Target, a bacterial ubiquitin-like domain-containing protein: MLVPLYGFLKGDTLGLIVLVDDHQPVRDITASLQQAAAPRVPPASHASVYFKGKRLEPHLTVGQAGLEPLDRVDVVPEEGDGV

Starting nanobody, numbered sequentially along its chain: DVQLVESGGGLVQAGGSLRVSCAASGRTLGIFGMGWFRQAPGKEREFVAAIFSYDDKTYYADSVKGRFTISRDSAKNTVYLQMNSLKPEDTAVYYCAAMLAYPPGGYSRPESYNYWGQGTQVTVSS

Modelled complex:
């Protein structure tokens, strides 16, 4: 089932609506949002997804994480990549 | 990494019909929407039509409403533009475009689209 999410990438000036599937792992949200925001924000190798202030486990599916249409997620690149 | 390949362009008499197709390949999961733009020589690229993956909602430029129909086949990752009642003014290169994420209000703006095809020529003879 397709789930539109209201995504905010740290470092971007725009909130974007990204489309994911409820069977996709949460980590795919980072790929989708970073691709859509390039080149405004260069993609990072690793990024975390936050929902209601809590970091989501990247292997959980969108459905398992309880994400519903138009839920807000924040994507934060991880500084541990040496940047 | 989305590749878009248009096909189906050609020469057609005024009043005729033509269908162009756009096949998407690569990372196509999560494409928010796809659209068609066109550009005639000496003119700016202009919006023609768009369709959103979530709800199949469609949008058209006023100049094509009632004559053109955009549709998609999600199983084939393909978008179609059926062009009826063609006029010489419809002569242009038609470009397919894909939008990865939607900035609200942006379906008619080229800047909202992340990937573009190479274009297919449509020529309508009088």
């Amino acid at each position: 089932m397709l789930v539109p999410l209201y995504g905010f990438l740290k470092g971007d000036t725009l909130g974007l609506i990204v489309l994911v599937d409820d069977h996709q792992p949460v980590r795919d949200i980072t790929a989708s949002l970073q691709q859509a925001a390039a080149p405004r924000v260069p993609p990072a190798s690793h990024a975390s997804v936050y929902f209601k202030g809590k970091r989501l486990e990247p292997h959980l599916t969108v459905g398992q994480a309880g994400l519903e249409p138009l839920d807000r997620v924040d994507v934060v690149p991880e500084e541990g990549d040496g940047v | 990494d989305v590749q878009l390949v248009e096909s189906g362009g050609g020469l057609v008499q005024a009043g005729g019909s033509l269908r162009v197709s756009c096949a998407a390949s690569g990372r196509t999961l999560g494409i928010f929407g796809m659209g068609w733009f066109r550009q005639a020589p000496g003119k700016e690229r202009e919006f023609v039509a768009a369709i959103f993956s979530y709800d199949d909602k469609t949008y058209y430029a006023d100049s094509v409403k009632g004559r053109f129909t955009i549709s998609r086949d999600s199983a084939k990752n393909t978008v179609y533009l059926q062009m009826n009642s063609l006029k010489p003014e419809d002569t242009a290169v038609y470009y397919c475009a894909a939008m990865l994420a939607y900035p609200p209000g942006g379906y008619s703006r080229p800047e909202s689209y992340n990937y573009w095809g190479q274009g297919t020529q449509v020529t309508v003879s009088s």

All structures and binding effects described here are computed; none has been measured.

## Round 1

Problem: The binder's Leu29 (CDR1) rests on target Gln24. In CDR3, Leu100 lies against target Gln35 and Ala36, while Tyr102 packs on target Ile17 and shares a backbone hydrogen bond with it. What follows from mutating leucine 29 to tyrosine, leucine 100 to asparagine and tyrosine 102 to leucine?

Solution: Predicted affinity falls sharply, and the starting design remains the running best. The variant cannot be placed reliably on the target. Smaller side chains at 100 and 102 may give up too much nonpolar contact.

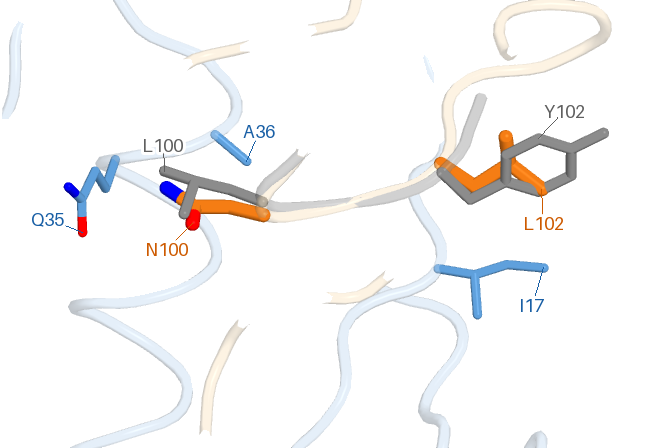
Leucine 100 to asparagine and tyrosine 102 to leucine by target Ile17, Gln35 and Ala36, with old side chains gray, new ones orange and target residues blue. In every panel, a dashed line is a polar contact in that particular model; the text goes by what most predictions agree on, which may be fewer bonds.

## Round 2

Problem: Binder Tyr102 pairs with the target strand at Ile17, and Asn114 (CDR3) grazes target Ala36. How do tyrosine 102 to proline and asparagine 114 to valine fare?

Solution: The pair is predicted to be very damaging and is discarded. No dependable complex emerges. Proline lacks a backbone NH and restricts the chain, so it may disturb the strand pairing.

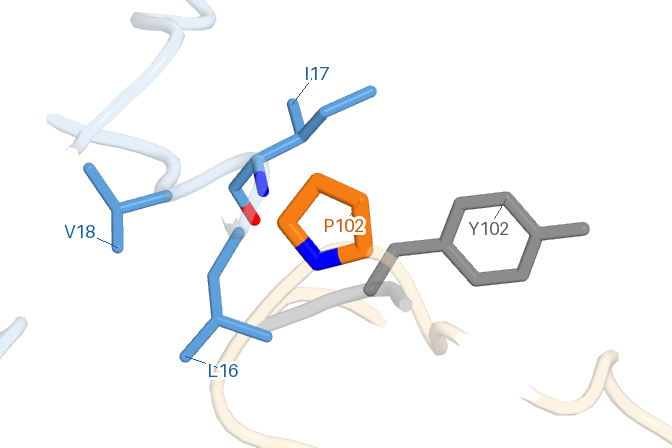
Tyrosine 102 to proline, overlaid on the earlier pose, beside target Leu16, Ile17 and Val18.

## Round 3

Problem: Binder Ala101 sits against target Leu16 and Val18, while Ile31 and Pro103 brush target Leu19 and Leu16, respectively. What do isoleucine 31 to tryptophan, alanine 101 to leucine and proline 103 to isoleucine do?

Solution: The predicted effect is strongly negative, and none is kept. The binding mode becomes uncertain. All three add bulk, and crowding is plausible at 101, where a lone methyl group already reaches the target.

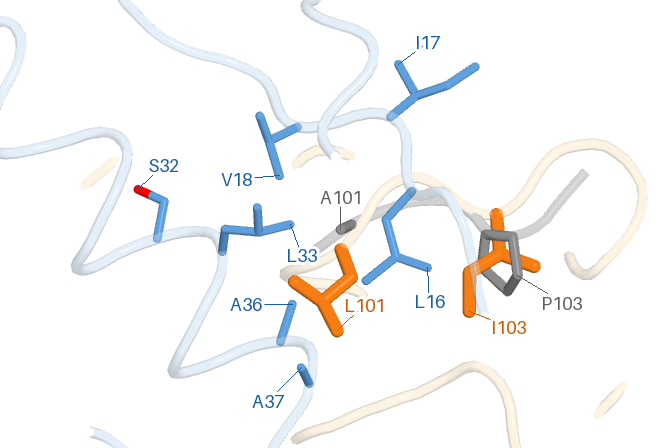
Alanine 101 to leucine and proline 103 to isoleucine, overlaid on the earlier pose, near target Leu16, Val18 and Ala36.

## Round 4

Problem: Binder Leu29 contacts target Gln24, and Tyr102 covers target Ile17. What comes of leucine 29 to isoleucine with tyrosine 102 to arginine?

Solution: This is predicted to impair binding, so the running best stands. The new contacts cannot be trusted, but a flexible, charged arginine probably covers nonpolar Ile17 less well than a ring does.

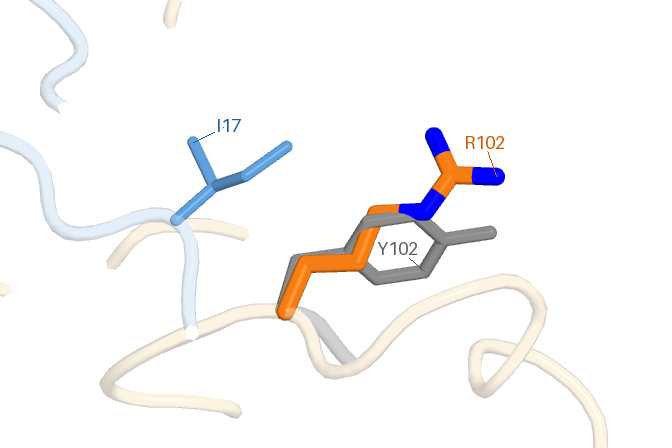
Tyrosine 102 to arginine beside target Ile17.

## Round 5

Problem: In the binder's CDR1, Ile31 skims target Leu19 and Phe32 leans on target Ile17. How does the design respond to isoleucine 31 to glycine and phenylalanine 32 to methionine?

Solution: Predicted affinity falls steeply, and both are dropped. No clear docking arrangement is found. Glycine may loosen the loop, while methionine lacks phenylalanine's flat packing face.

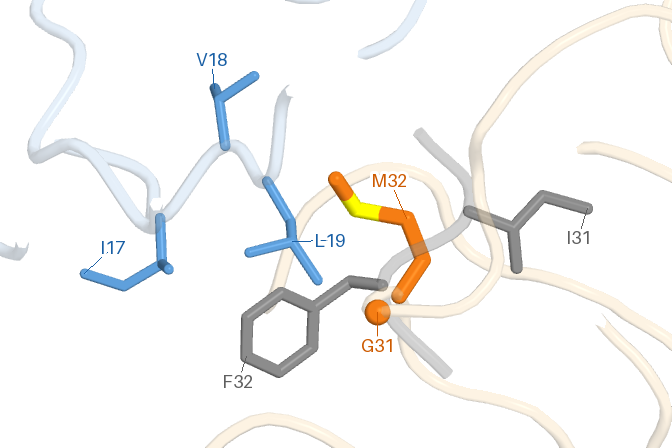
Isoleucine 31 to glycine and phenylalanine 32 to methionine by target Ile17, Val18 and Leu19.

## Round 6

Problem: Binder Tyr54 (CDR2) covers target Leu2, Pro4 and Leu19, Leu100 meets the target helix at Gln35 and Ala36, and Tyr102 meets target Ile17. What about tyrosine 54 to phenylalanine, leucine 100 to glycine and tyrosine 102 to glycine?

Solution: The predicted effect is negative, leaving the running best unchanged. The binder's placement is unresolved. Position 54 loses only a hydroxyl, so the two deleted CDR3 side chains are likelier causes.

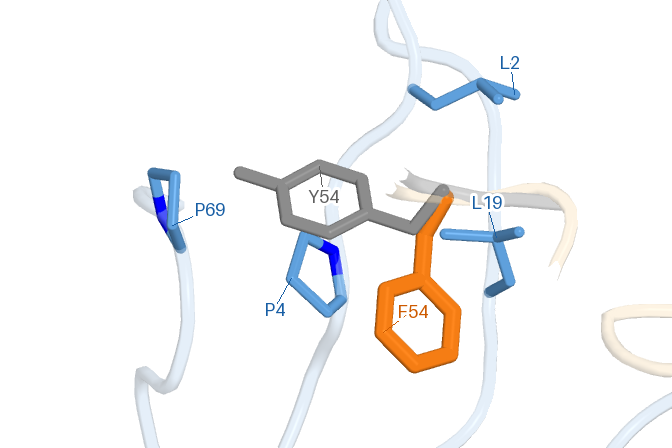
Tyrosine 54 to phenylalanine, overlaid on the earlier pose, near target Leu2, Pro4 and Leu19.

## Round 7

Problem: Binder Ala101 faces target Leu16 and Val18, and Tyr115 (CDR3) just reaches target Gln35. What happens with alanine 101 to asparagine and tyrosine 115 to arginine?

Solution: They are predicted to impair binding severely and are set aside. The model offers no credible complex. Asparagine may be both too large and too polar for this nonpolar spot.

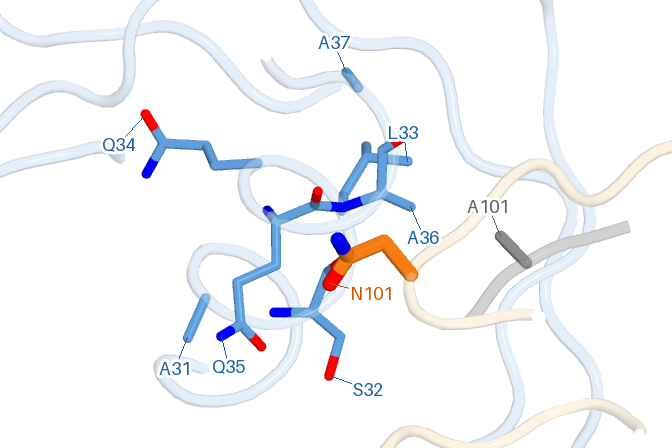
Alanine 101 to asparagine, overlaid on the earlier pose, near target Ser32, Leu33 and Ala36.

## Round 8

Problem: Binder Ala101 and Tyr102 run along the target strand from Leu16 to Val18. What is the effect of alanine 101 to proline and tyrosine 102 to histidine?

Solution: Predicted affinity falls a long way, and neither is retained. The pose is too uncertain to interpret. Proline could distort the backbone beside the strand pairing, and histidine offers Ile17 a smaller, more polar ring.

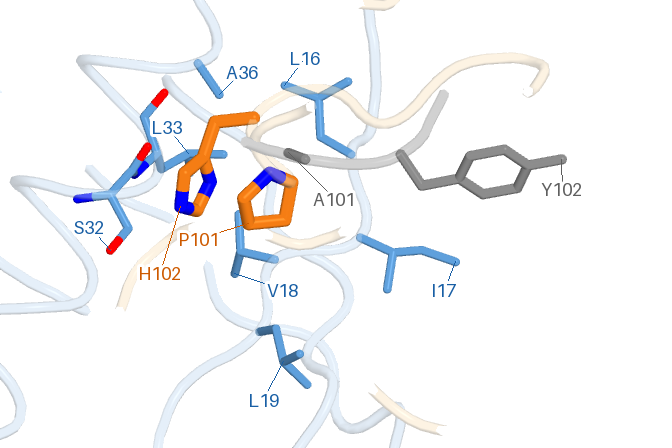
Alanine 101 to proline and tyrosine 102 to histidine, overlaid on the earlier pose, along target Leu16, Ile17 and Val18.

## Round 9

Problem: Binder Phe32 touches target Ile17, and Ala101 touches its neighbors Leu16 and Val18. Where do phenylalanine 32 to isoleucine and alanine 101 to isoleucine lead?

Solution: The combination is predicted to be highly damaging and is not kept. It yields no convincing placement. Both sites stay hydrophobic, which suggests that shape matters too: a ring at 32, something small at 101.

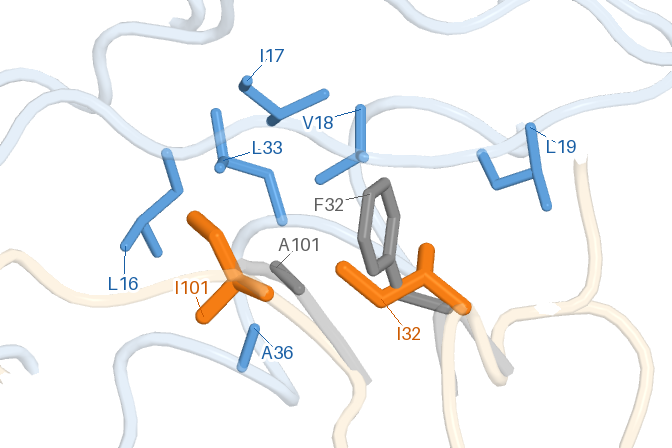
Phenylalanine 32 to isoleucine and alanine 101 to isoleucine, overlaid on the earlier pose, by target Leu16, Ile17 and Val18.

## Round 10

Problem: Binder Gly30 and Ile31 lightly touch target Leu19, as Asn114 does target Ala36. How do glycine 30 to aspartate, isoleucine 31 to valine and asparagine 114 to tyrosine play out?

Solution: The predicted effect is heavily negative, so the starting design stays. No reliable contacts can be read. Aspartate may put an unwelcome charge beside Leu19, though the other mutations could also be responsible.

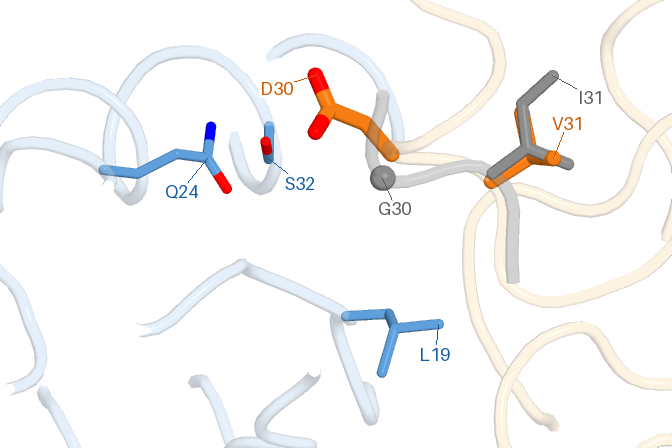
Glycine 30 to aspartate and isoleucine 31 to valine, overlaid on the earlier pose, near target Leu19, Gln24 and Ser32.

## Round 11

Problem: Binder Leu29 lies on target Gln24, Tyr54 spans target Leu2, Pro4 and Leu19, and Pro103 grazes target Leu16. What follows from leucine 29 to arginine, tyrosine 54 to leucine and proline 103 to glycine?

Solution: Predicted affinity rises, and all three enter the running best. Arg29 forms a salt bridge with target Asp21. Leu54 keeps packing on target Leu2 and Pro4, Gly103 skims target Gly15 and Leu16, and the unchanged Pro104 now settles on target Leu14. The charge pair may help, and glycine may let CDR3 adjust, but their contributions cannot be separated.

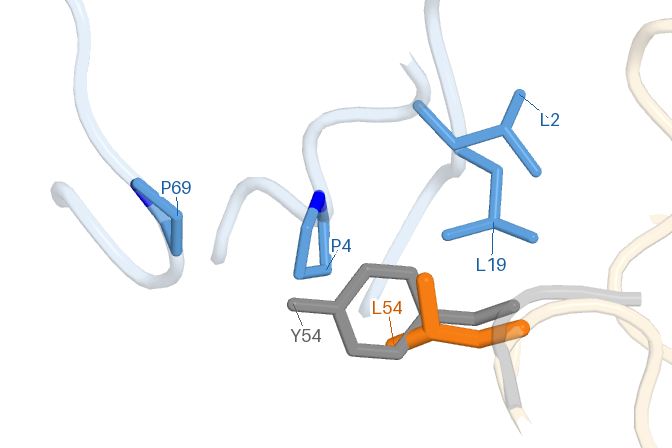
Tyrosine 54 to leucine by target Leu2, Pro4 and Leu19.

## Round 12

Problem: Binder Leu100 still rests on target Gln35 and Ala36, and Tyr102 on target Ile17. What do leucine 100 to methionine and tyrosine 102 to tryptophan bring?

Solution: They are predicted to impair binding greatly, and the round 11 design stands. The complex is poorly defined. Tryptophan preserves the aromatic character, so methionine's different shape against the helix may be the cause, though neither is tested alone.

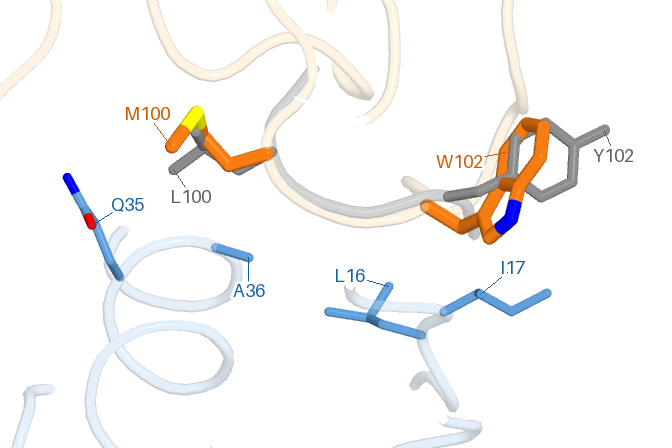
Leucine 100 to methionine and tyrosine 102 to tryptophan, overlaid on the earlier pose, near target Ile17, Gln35 and Ala36.

## Round 13

Problem: Binder Ile31 brushes target Leu19, Tyr102 holds target Ile17, and Pro104 contacts target Leu14. What results from isoleucine 31 to asparagine, tyrosine 102 to methionine and proline 104 to glycine?

Solution: Predicted affinity falls markedly, and all are discarded. The binder finds no well-supported position. Losing both rings may weaken packing, and glycines at both 103 and 104 could leave CDR3 too floppy.

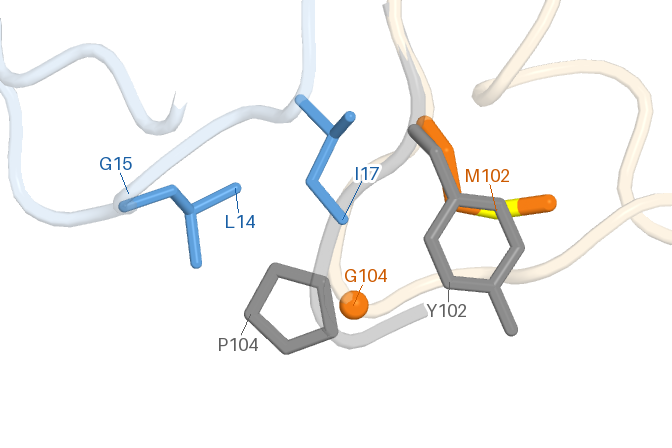
Tyrosine 102 to methionine and proline 104 to glycine by target Leu14, Gly15 and Ile17.

## Round 14

Problem: In the binder's CDR2, Phe52 makes no lasting contact with the target, and Ser53 skims target Leu19. How do phenylalanine 52 to leucine and serine 53 to phenylalanine fare?

Solution: The pair is predicted to be tolerated, with about the same affinity, and the running best does not change. Leu52 stays clear, and Phe53 only grazes target Leu2 and Leu19, so both seem peripheral. Elsewhere, binder Arg27 hydrogen-bonds to target Gln35 and Phe32 packs on target Val18, without a net predicted gain.

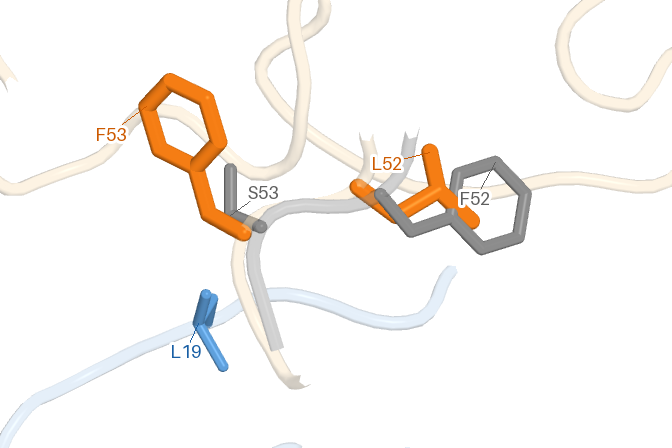
Phenylalanine 52 to leucine and serine 53 to phenylalanine near target Leu19.

## Round 15

Problem: Binder Leu54 sits on target Leu2 and Pro4, and Leu100 on target Gln35 and Ala36. What comes of leucine 54 to proline and leucine 100 to phenylalanine?

Solution: The predicted effect is strongly negative, and neither is adopted. No trustworthy structure results. Proline may bend CDR2 out of place, and phenylalanine may fit the helix less well than leucine.

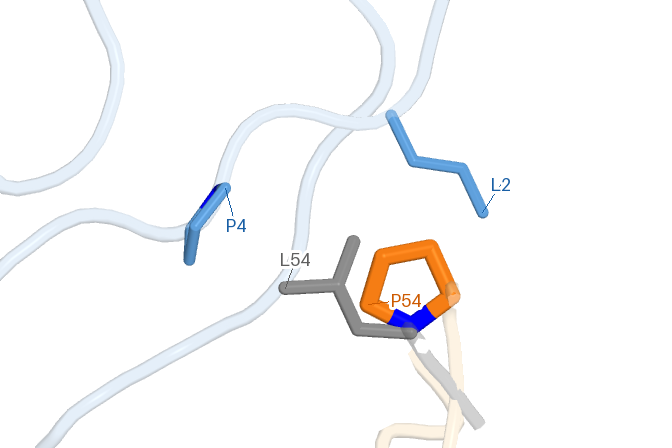
Leucine 54 to proline beside target Leu2 and Pro4.

## Round 16

Problem: Binder Gly30 makes only glancing contact with target Leu19, and Phe52 has no steady partner on the target. What happens with glycine 30 to proline and phenylalanine 52 to leucine?

Solution: This is predicted to be advantageous, and both join the running best. Pro30 packs on target Leu2, Leu19 and Val20, while Leu52 remains out of contact. Binder Arg29 now lies on target Ala31 and hydrogen-bonds to target Gln35. Proline is the likelier contributor, adding nonpolar surface and perhaps stiffening CDR1, although it is not tested alone.

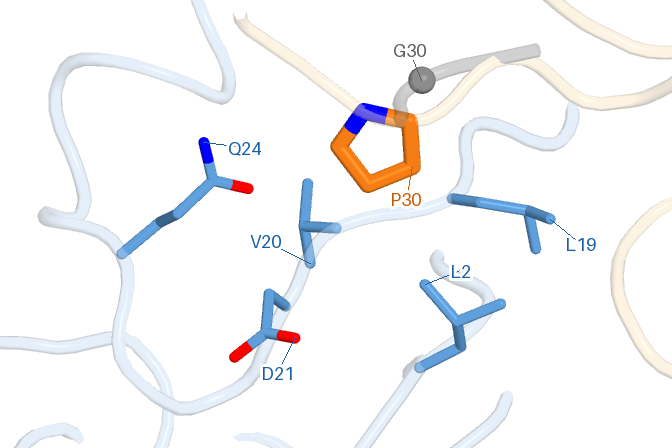
Glycine 30 to proline by target Leu2, Leu19 and Val20.

## Round 17

Problem: Binder Ser53 brushes target Leu2 and Leu19, while Tyr102 packs on target Ile17 and bonds to its backbone. What do serine 53 to phenylalanine and tyrosine 102 to tryptophan do?

Solution: Together they are predicted to improve binding, and both are carried forward. Trp102 keeps the backbone bond and the packing, Phe53 remains marginal, and binder Leu54 gains contact with target Leu19. The broader ring may cover Ile17 better, though the contacts do not settle which mutation helps. Tryptophan's success here casts further suspicion on Met100 in round 12, although the surrounding sequence also differs.

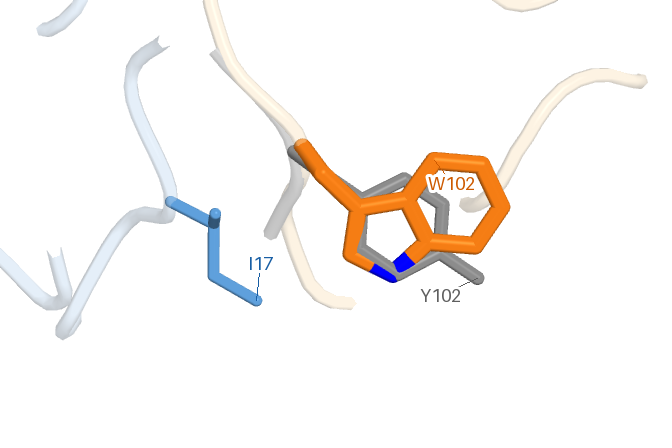
Tyrosine 102 to tryptophan beside target Ile17.

## Round 18

Problem: Binder Pro104 rests on target Leu14, and Asn114 now hydrogen-bonds to the backbone of target Ala36. What is the effect of proline 104 to tyrosine and asparagine 114 to serine?

Solution: Predicted affinity falls sharply, and both are dropped. The docking becomes unreliable. Tyrosine gives up proline's hold on loop shape, and serine may be too short to reach Ala36.

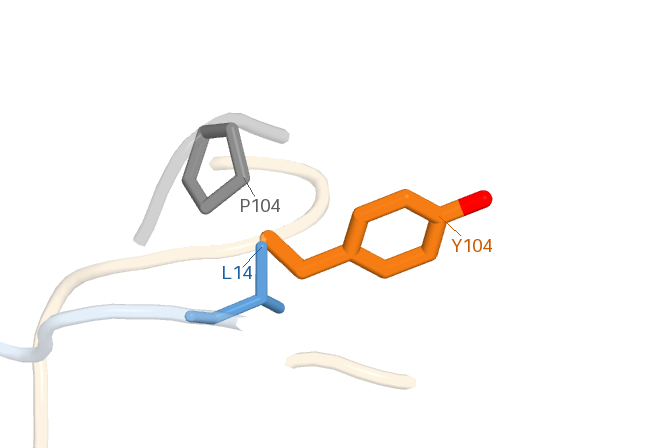
Proline 104 to tyrosine beside target Leu14.

## What the predictions favor

The best design overall comes from round 17 and carries Arg29, Pro30, Leu52, Phe53, Leu54, Trp102 and Gly103. Its predicted binding is far better than the starting design's, with moderate confidence in the modelled interface.

Final sequence: DVQLVESGGGLVQAGGSLRVSCAASGRTRPIFGMGWFRQAPGKEREFVAAILFLDDKTYYADSVKGRFTISRDSAKNTVYLQMNSLKPEDTAVYYCAAMLAWGPGGYSRPESYNYWGQGTQVTVSS

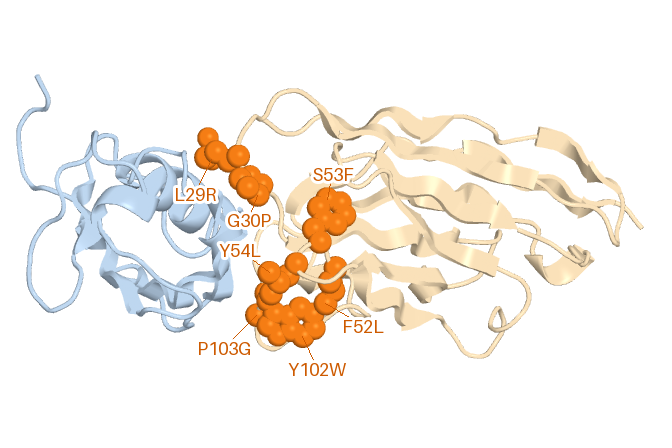
The final complex, with the target pale blue, the binder pale orange and side chains that differ from the start as orange spheres.

Along the target's Leu16 to Leu19 strand, the predictions favor a small alanine at binder position 101, a large aromatic at 102 whose backbone bonds to Ile17, and phenylalanine at 32. Compact nonpolar residues suit the nearby surface: binder Pro30 on target Leu2, Leu19 and Val20, Leu54 on Pro4 and Leu19, and Pro104 on Leu14.

On the target helix, they favor binder Leu100 against Gln35 and Ala36, surrounded by hydrogen-bonding side chains. Binder Arg27 and Arg29 bond to target Ser32 and Gln35, Tyr115 to Gln35, and Asn114 to the Ala36 backbone. Arg29 also packs on target Asp28 and Ala31, and its earlier salt bridge is absent from the final model.

The predictions argue against enlarging binder position 101, placing anything but tyrosine or tryptophan at 102, and replacing Ile31, Phe32, Leu100, Pro104 or Asn114. Because every mutation comes with others, these cautions are inferences from recurring patterns.